Notebook: a heavy-chain and light-chain Fv against plasmid stabilization protein from Actinomycetes

The target was plasmid stabilization protein, or possibly one domain of it, from Actinomycetes. The binder was an antibody Fv, a heavy-chain variable domain paired with a light-chain one. Everything below, poses and outcomes alike, was computed: these are predicted changes in binding, and nobody has measured them. Residues were counted straight along each chain as shown.

Target sequence: MAERSRHPKKDVERALSRAEANQLKVEQNTNRGHKWGDVGCQDTDHAKKSVWSTPRNPGNHAKDLDKYTDGHKDHGR

Starting design: VH: EVKLQESGPGLVAPSQSLSITCTVSGFSDTRYFVNWVRQPPGKGLEWLGMILSPGSTYYNSALKSRLSISKDNSKSQVFLKMNSLQTDDTARYYCARNEFLNGYRIIYYWGQGTSVTVSS VL: DIELTQSPASLAVSLGQRATISCRASKSVLMAEVSLVFWYQQKPGQPPKLLIYLGSIKASGVPDRFWGSGSGTDFTLNIHPVEEEDAATYYCQHRTPSPNTFGAGTKLEIK

A model of the two together, with the target as the first chain:
Amino acid sequence: MAERSRHPKKDVERALSRAEANQLKVEQNTNRGHKWGDVGCQDTDHAKKSVWSTPRNPGNHAKDLDKYTDGHKDHGR
Amino acid sequence: EVKLQESGPGLVAPSQSLSITCTVSGFSDTRYFVNWVRQPPGKGLEWLGMILSPGSTYYNSALKSRLSISKDNSKSQVFLKMNSLQTDDTARYYCARNEFLNGYRIIYYWGQGTSVTVSS
Amino acid sequence: DIELTQSPASLAVSLGQRATISCRASKSVLMAEVSLVFWYQQKPGQPPKLLIYLGSIKASGVPDRFWGSGSGTDFTLNIHPVEEEDAATYYCQHRTPSPNTFGAGTKLEIK
């Protein structure tokens, strides 16, 4: 479902879309300020990852989000 | 060696419930995603639903009211239950595990399937 | 929901010729700059086997005579040269967040 708005930074939007494609939950906050929202696992015991509206380095922020997604798909070998 | 093995009732009467067990072996870790897919004789594949590692479930919207997927991590088992069976639920039922390829979960490992006939 | 339409429903191809199988999505399946489209081969009496993922990437062990192409809404699976063992039914599948959907399948027969 496309209920959230698109993140203004292209690299971050790609990372958010990949998280959703892997069944992670992307929530946009209604708050004003520096935080855009969160990425979370379906397991509510797992920590969420903050998503910033204007990160200093959008590419690095996207890499951090990709790392979160990869860590929540990993099931060992 | 990764193996998935479906075990089901074979023959079920209409209006009854179906229960199928998928046993996953060849892994020491139960953190994996399992899909259920069925195939009526001579027809195509129909995705039924999936269960994620934490236990969350997703279902085919057309069948959601009749489906329940659960798992028992201690036995490496995933269960499919379907209520209110009718003759057009006759199919081969597969469980299938995802693999994480190029950043995405993709249905990769399949069991041989178990045949279920719904007949009065 | 996104529907997948495969064509043709069946085709017969001589050994060594080219088979082309089409899959059309009712809406774009592009997500995160990749197409979430997958192709499976199913031989009689066997479970499906993954051939192509993300529209065009071959799965491990898949011969070079198979390839996928397309983007957005229109996808093809190609087999050239067609060999005897390629007699099977081929399914496209999309995977947007949820639910997963298979096409109706295309049966390939060898003349």

The modelled site on the target had two helical stretches, R14 to N22 and T69 to H72, with loops alongside: Q23, Q42 and D43, and K73 to R77. It was a polar, charged surface, with A21 as a small nonpolar spot. In the starting pose, the third heavy-chain loop (CDR-H3) did much of the work. Heavy-chain F100 lay against target D70 and K73, and heavy-chain Y104 against R18 and A21. The backbone of heavy-chain G103 hydrogen-bonded to R18 and N22. Heavy-chain R105 packed on N22 and Q23 and hydrogen-bonded to both. In CDR-H2, heavy-chain P54 sat on D43 and heavy-chain Y58 hydrogen-bonded to Q42. The light chain covered the first helix: M31 touched S17, E20 and A21, A32 touched S17 and R18, R95 hydrogen-bonded to Q23 and to the backbone of A21, and the backbone of P97 hydrogen-bonded to Q23.

Each mutant was built on the best design so far, called the reference, and compared with it. A mutation was carried forward only if the mutant was predicted to bind better.

Trial 1. The mutation was heavy-chain F100T, in CDR-H3. F100 had laid its aromatic ring against target D70 and K73; threonine is smaller and carries a hydroxyl. Here's my read on F100T: probably a loss in affinity, so the reference stayed as it was. The model gave no trustworthy placement for T100, so there were no new contacts to compare. A likely reason is that threonine has no ring and too little surface to cover D70 and K73.

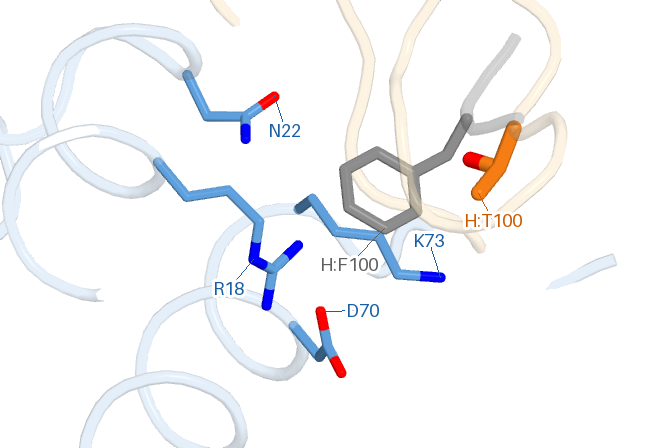
Heavy-chain F100T near target R18, N22, D70 and K73, with the old side chain in gray, the new one in orange and the target's residues in blue; the mutant is laid onto the earlier design's pose. Each close-up shows one of several predicted models, with close polar atoms joined by dashes; the description keeps to bonds found in a majority of the models.

Trial 2. The mutation was heavy-chain R31I, in CDR-H1. R31 had made no lasting contact with the target in the reference, though target loop residues K73 to R77 lay nearby. The change swapped a long, positively charged side chain for a branched, nonpolar one. Predicted binding to the target, given R31I, dropped, and R31 was kept. I31 could not be placed reliably. The contacts alone do not explain the loss, since R31 had none to lose.

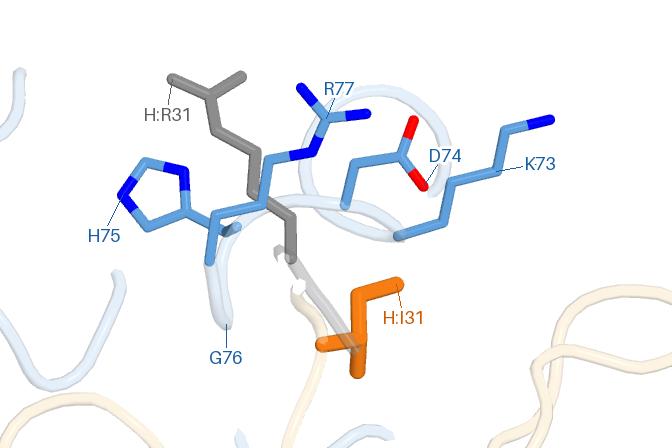
Heavy-chain R31I near target K73, D74, H75, G76 and R77.

Trial 3. The mutation was heavy-chain F100Q, at the position from trial 1. The old residue was again F100, resting on target D70 and K73. Glutamine is longer than threonine and can hydrogen-bond through its amide, but it too has no ring. Basically, F100Q pushed predicted binding downward, and the reference did not change. The pose around Q100 was too uncertain to read. Threonine and glutamine differ in size, yet both were predicted to lose, which suggests that the missing aromatic ring mattered more than length.

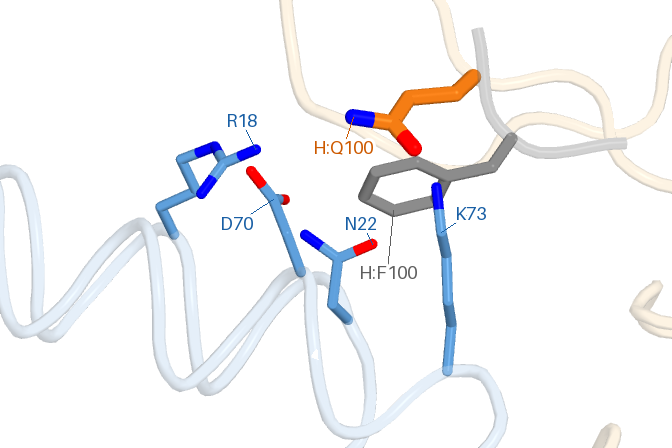
Heavy-chain F100Q near target R18, N22, D70 and K73.

Trial 4. The mutation was light-chain L36I, in CDR-L1. L36 had only grazed target A21. Isoleucine has the same number of atoms and is just as nonpolar, but it branches closer to the backbone. After L36I, the binder was predicted to hold on to the target more loosely than the reference did, so L36 stayed. No dependable position emerged for I36. With so slight a contact at the outset, the interface gives little explanation; a shape change within the binder is possible but not shown.

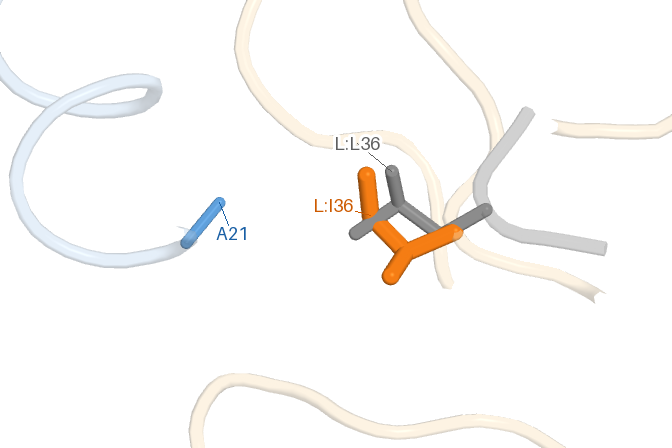
Light-chain L36I near target A21.

Trial 5. The mutation was heavy-chain R31N, a second try at this CDR-H1 position. R31 still had no steady partner on the target. Asparagine is polar like arginine, but shorter and uncharged. Here's my read on R31N: probably a loss in affinity, with arginine retained. N31 had no settled pose either. One nonpolar and one polar replacement had now been predicted to lose. Both remove the positive charge and the reach of arginine, so either may matter, although no contact seen so far proves it.

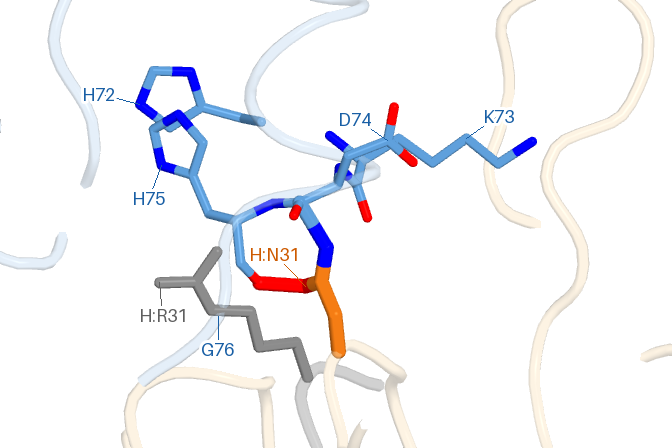
Heavy-chain R31N near target H72, K73, D74, H75 and G76.

Trial 6. The mutation was light-chain M31I, in CDR-L1. M31 had rested on target S17, E20 and A21, on the first helix. Isoleucine is also nonpolar, but shorter and stiffer. Predicted binding to the target, given M31I, stayed level, and with no gain to carry forward, M31 remained. I31 kept only S17. Elsewhere, heavy-chain L52 came to rest on Q23, while heavy-chain R105 lost its hydrogen bond to that same residue. The likely reading is that either nonpolar side chain serves here, with small gains and losses cancelling.

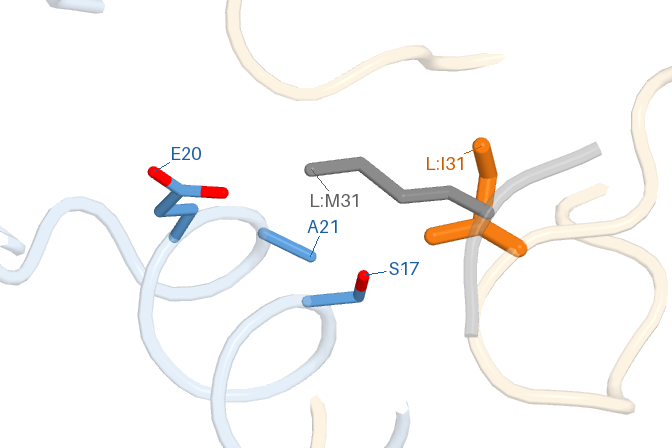
Light-chain M31I near target S17, E20 and A21.

Trial 7. The mutation was heavy-chain P54N, in CDR-H2. P54 had sat against target D43. Asparagine replaced that compact, nonpolar ring with a flexible polar side chain. Basically, P54N pushed predicted binding downward, and proline was kept. The model was unsure where N54 belonged, so what replaced the D43 contact is unknown. The contacts do not give a firm reason.

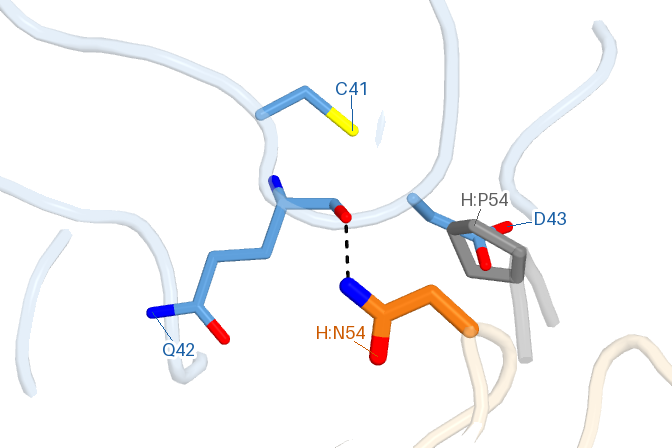
Heavy-chain P54N near target C41, Q42 and D43.

Trial 8. The mutation was heavy-chain T30A, in CDR-H1 beside R31. T30 had no steady contact with the target; H75 was the nearest residue of note. Alanine removed a hydroxyl and a methyl group. After T30A, the binder was predicted to hold on to the target more loosely than the reference did, and T30 stayed. A30 had no clear pose. Nothing in the contacts accounts for this.

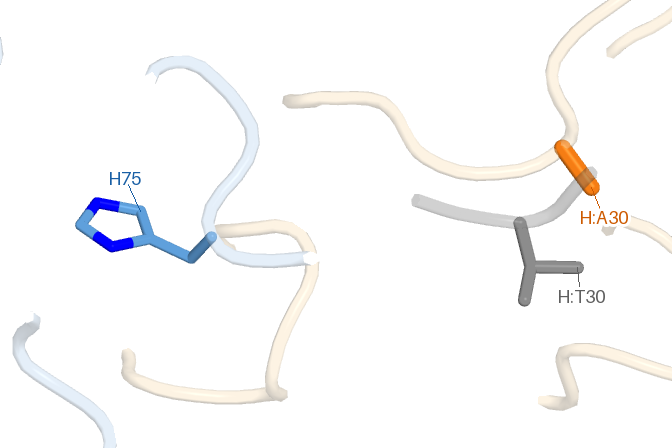
Heavy-chain T30A near target H75.

Trial 9. The mutation was heavy-chain Y104F, in CDR-H3. Y104 had packed on target R18 and A21, and its hydroxyl had no hydrogen bond to the target. Phenylalanine is the same ring without that hydroxyl. Here's my read on Y104F: probably a gain in affinity, so F104 went into the new reference. F104 kept both contacts, R18 and A21. Nearby, heavy-chain L52 now touched Q42 and light-chain E33 touched R14, while light-chain R95 lost its hydrogen bond to Q23. A likely reason is that the ring did the work, and an unpartnered hydroxyl was a cost beside nonpolar A21.

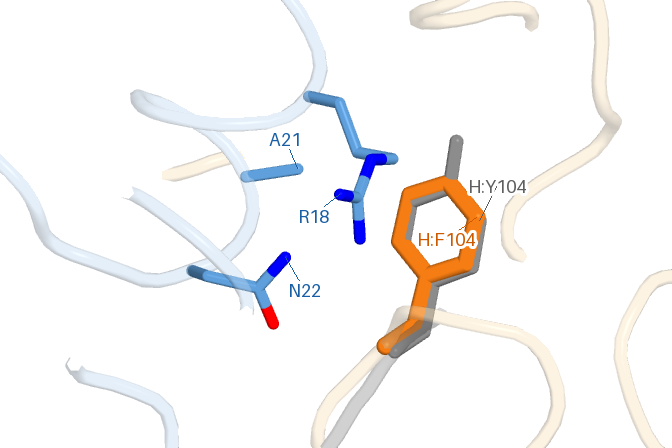
Heavy-chain Y104F near target R18, A21 and N22.

Trial 10. The mutation was heavy-chain F100Y, made on the reference carrying F104. F100 had still been packed on target D70 and K73. Tyrosine keeps the ring and adds a hydroxyl. Predicted binding to the target, given F100Y, rose, and Y100 joined F104 in the reference. Y100 stayed on D70 and K73 and added hydrogen bonds to R18 and D70. The likely reason is simple: the ring was preserved, and the new polar group found polar, charged partners.

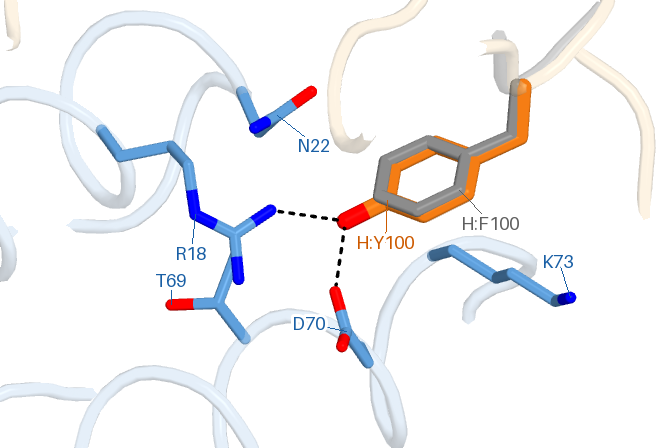
Heavy-chain F100Y near target R18, N22, T69, D70 and K73.

Trial 11. The mutation was light-chain A32D, in CDR-L1. A32 had touched target S17 and R18. Aspartate is larger and negatively charged, and R18 is positive, so a charge pairing was at least conceivable. Basically, A32D pushed predicted binding sharply downward, and alanine was retained. No believable pose came out for D32, and no pairing with R18 could be seen. Perhaps the added bulk and charge did not suit a spot where small, neutral alanine had fitted.

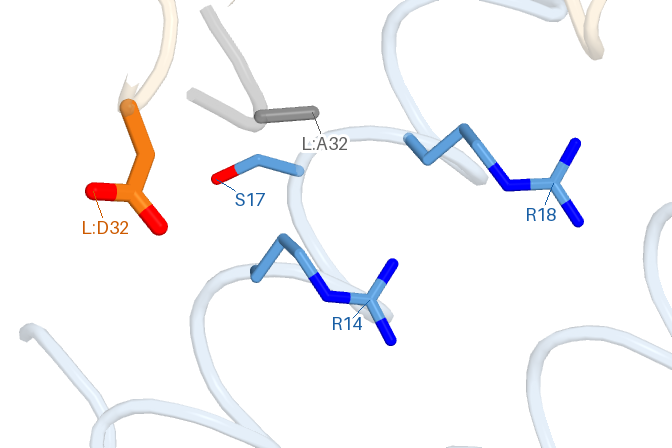
Light-chain A32D near target R14, S17 and R18, with the mutant laid onto the earlier design's pose.

Trial 12. Two mutations came together: heavy-chain F33W in CDR-H1 and heavy-chain Y100D in CDR-H3. F33 had packed on target D74 and H75. Y100 had packed on D70 and K73 and hydrogen-bonded to R18 and D70. After F33W and Y100D, the binder was predicted to hold on to the target far more loosely than the reference did, and neither was kept. Neither W33 nor D100 had a reliable position. The aspartate gave up the ring and put a negative charge near D70, a plausible problem, but this pair cannot show how much each mutation contributed.

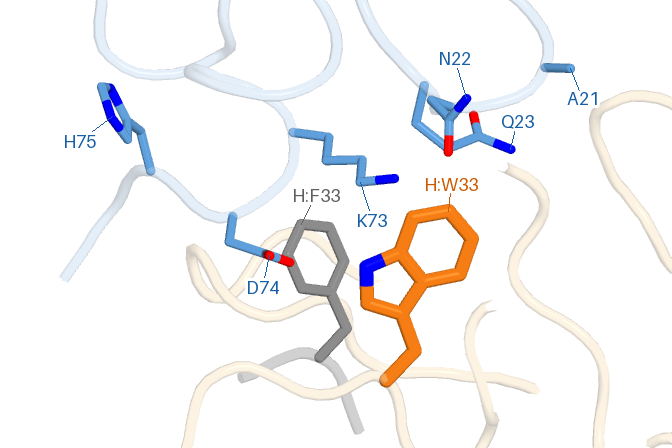
Heavy-chain F33W near target A21, N22, Q23, K73, D74 and H75.

Trial 13. Two mutations again: heavy-chain P54S in CDR-H2 and heavy-chain R105N in CDR-H3. P54 had by now packed on target Q42, D43 and H75. The R105 side chain had hydrogen-bonded to Q23, H75 and the backbones of N22, H72 and K73, and had packed on N22 and K73; its own backbone also bonded to N22. Here's my read on P54S with R105N: probably a gain in affinity, and both entered the reference. S54 kept Q42 and H75, adding a backbone-to-backbone hydrogen bond with H75. N105 kept its backbone bond to N22, and its side chain bonded to N22 and to the backbone of K73. Light-chain R95 regained Q23. Shorter polar side chains may suit this polar edge, but the credit cannot be divided.

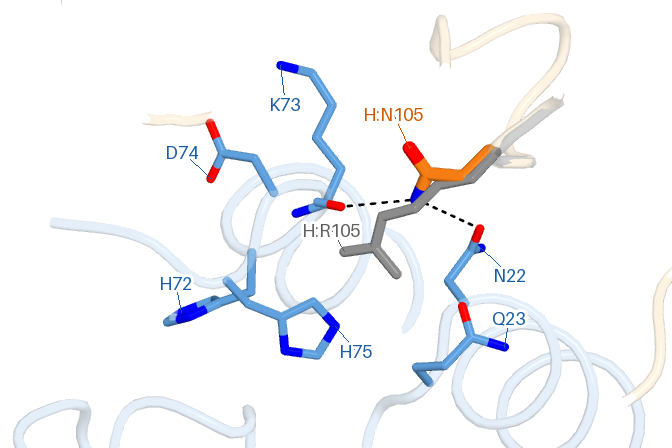
Heavy-chain R105N near target N22, Q23, H72, K73, D74 and H75.

Trial 14. The mutation was heavy-chain Y100A. Y100 had hydrogen-bonded to target R18 and D70 and packed on D70 and K73. Alanine removes the ring and the hydroxyl together. Predicted binding to the target, given Y100A, dropped steeply, so tyrosine stayed. A100 could not be placed with any certainty. Alanine is too small to replace either the packing or the hydrogen bonds, which probably explains the size of the loss.

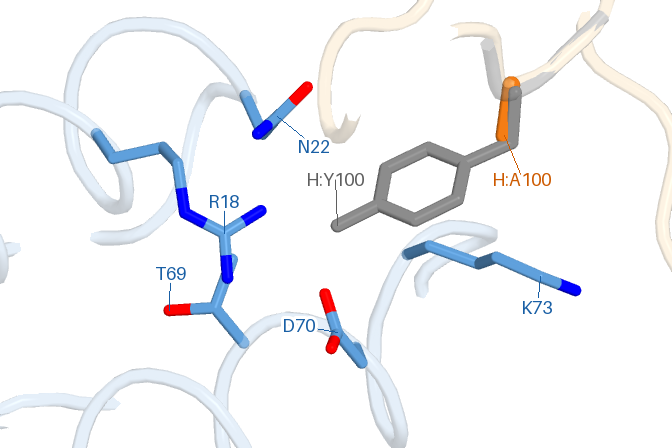
Heavy-chain Y100A near target R18, N22, T69, D70 and K73, with the mutant laid onto the earlier design's pose.

Trial 15. The mutation was heavy-chain F33I, in CDR-H1. F33 had packed on target K73, D74 and H75. Isoleucine is nonpolar too, but smaller and without a ring. Basically, F33I pushed predicted binding upward, and I33 was carried into the reference. I33 touched only D74; heavy-chain S53 now packed on D74 as well, while heavy-chain L52 let go of Q23. A smaller side chain may have made room for S53, though the contact changes do not fully explain the gain.

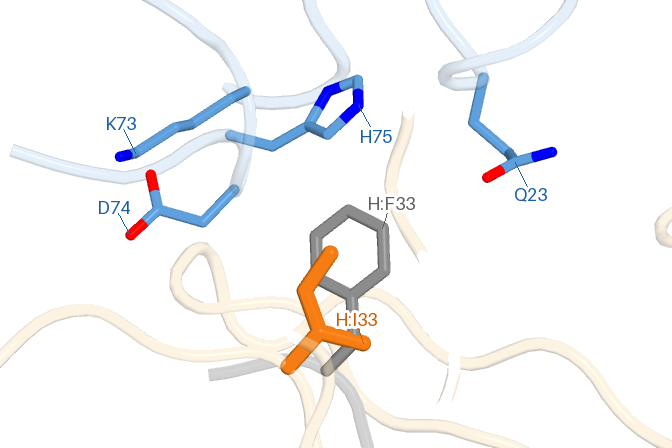
Heavy-chain F33I near target Q23, K73, D74 and H75.

Trial 16. The mutation was light-chain M31I, tried again on the much-changed reference. M31 now packed on target E20 and A21. After M31I, the binder was predicted to hold on to the target about as tightly as the reference did, and methionine remained. I31 moved to S17. Heavy-chain S56 gained a hydrogen bond to D43, but L52 lost Q42, and S54 lost both D43 and its backbone bond with H75. As before, the likely reading is that one nonpolar side chain can stand in for the other.

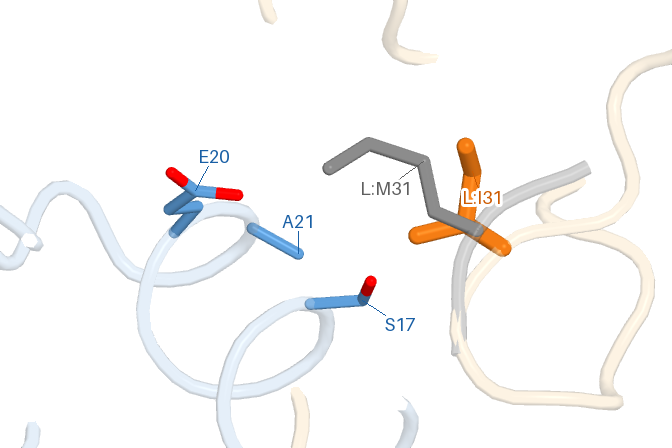
Light-chain M31I near target S17, E20 and A21.

The best design was therefore the reference from trial 15, carrying heavy-chain F33I, P54S, F100Y, Y104F and R105N. It was predicted to bind far better than the starting design, with a confidently modelled interface.

Final design: VH: EVKLQESGPGLVAPSQSLSITCTVSGFSDTRYIVNWVRQPPGKGLEWLGMILSSGSTYYNSALKSRLSISKDNSKSQVFLKMNSLQTDDTARYYCARNEYLNGFNIIYYWGQGTSVTVSS VL: DIELTQSPASLAVSLGQRATISCRASKSVLMAEVSLVFWYQQKPGQPPKLLIYLGSIKASGVPDRFWGSGSGTDFTLNIHPVEEEDAATYYCQHRTPSPNTFGAGTKLEIK

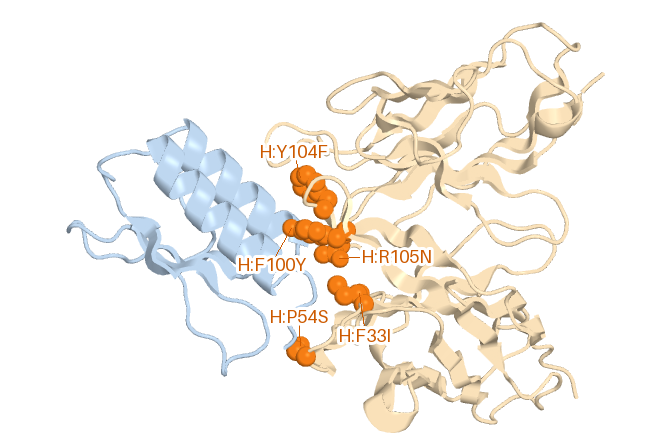
The whole final complex, with the target in pale blue, the binder in pale orange and the side chains that differ from the start as orange spheres.

What this target wants from a binder, as far as the predictions go, is a set of well-matched side chains on a polar, charged surface. At heavy-chain 100 they favor tyrosine: a ring for D70 and K73, and a hydroxyl for R18 and D70. Threonine, glutamine and alanine each lost there, and aspartate lost alongside F33W. At heavy-chain 104 they favor phenylalanine, a plain ring against R18 and A21.

Around D74, they favor isoleucine over phenylalanine at heavy-chain 33; tryptophan was never tested alone. Arginine is favored at heavy-chain 31. In the final model it formed a salt bridge with D74 and touched G76 and R77, which fits the losses seen with isoleucine and asparagine. T30 is best left alone, for reasons still unclear.

Serine at heavy-chain 54 and asparagine at 105 did well as a pair, so neither can be recommended separately, and asparagine at 54 lost by itself. On the light chain, position 32 favors small, neutral alanine facing S17 and R18, and aspartate should be avoided. Position 31 accepts methionine or isoleucine, while L36 is better kept. The backbone bonds of heavy-chain G103 to R18 and N22, and the bonds of light-chain R95 to A21 and Q23, appear in the final model too; neither residue was mutated, so their importance remains an inference.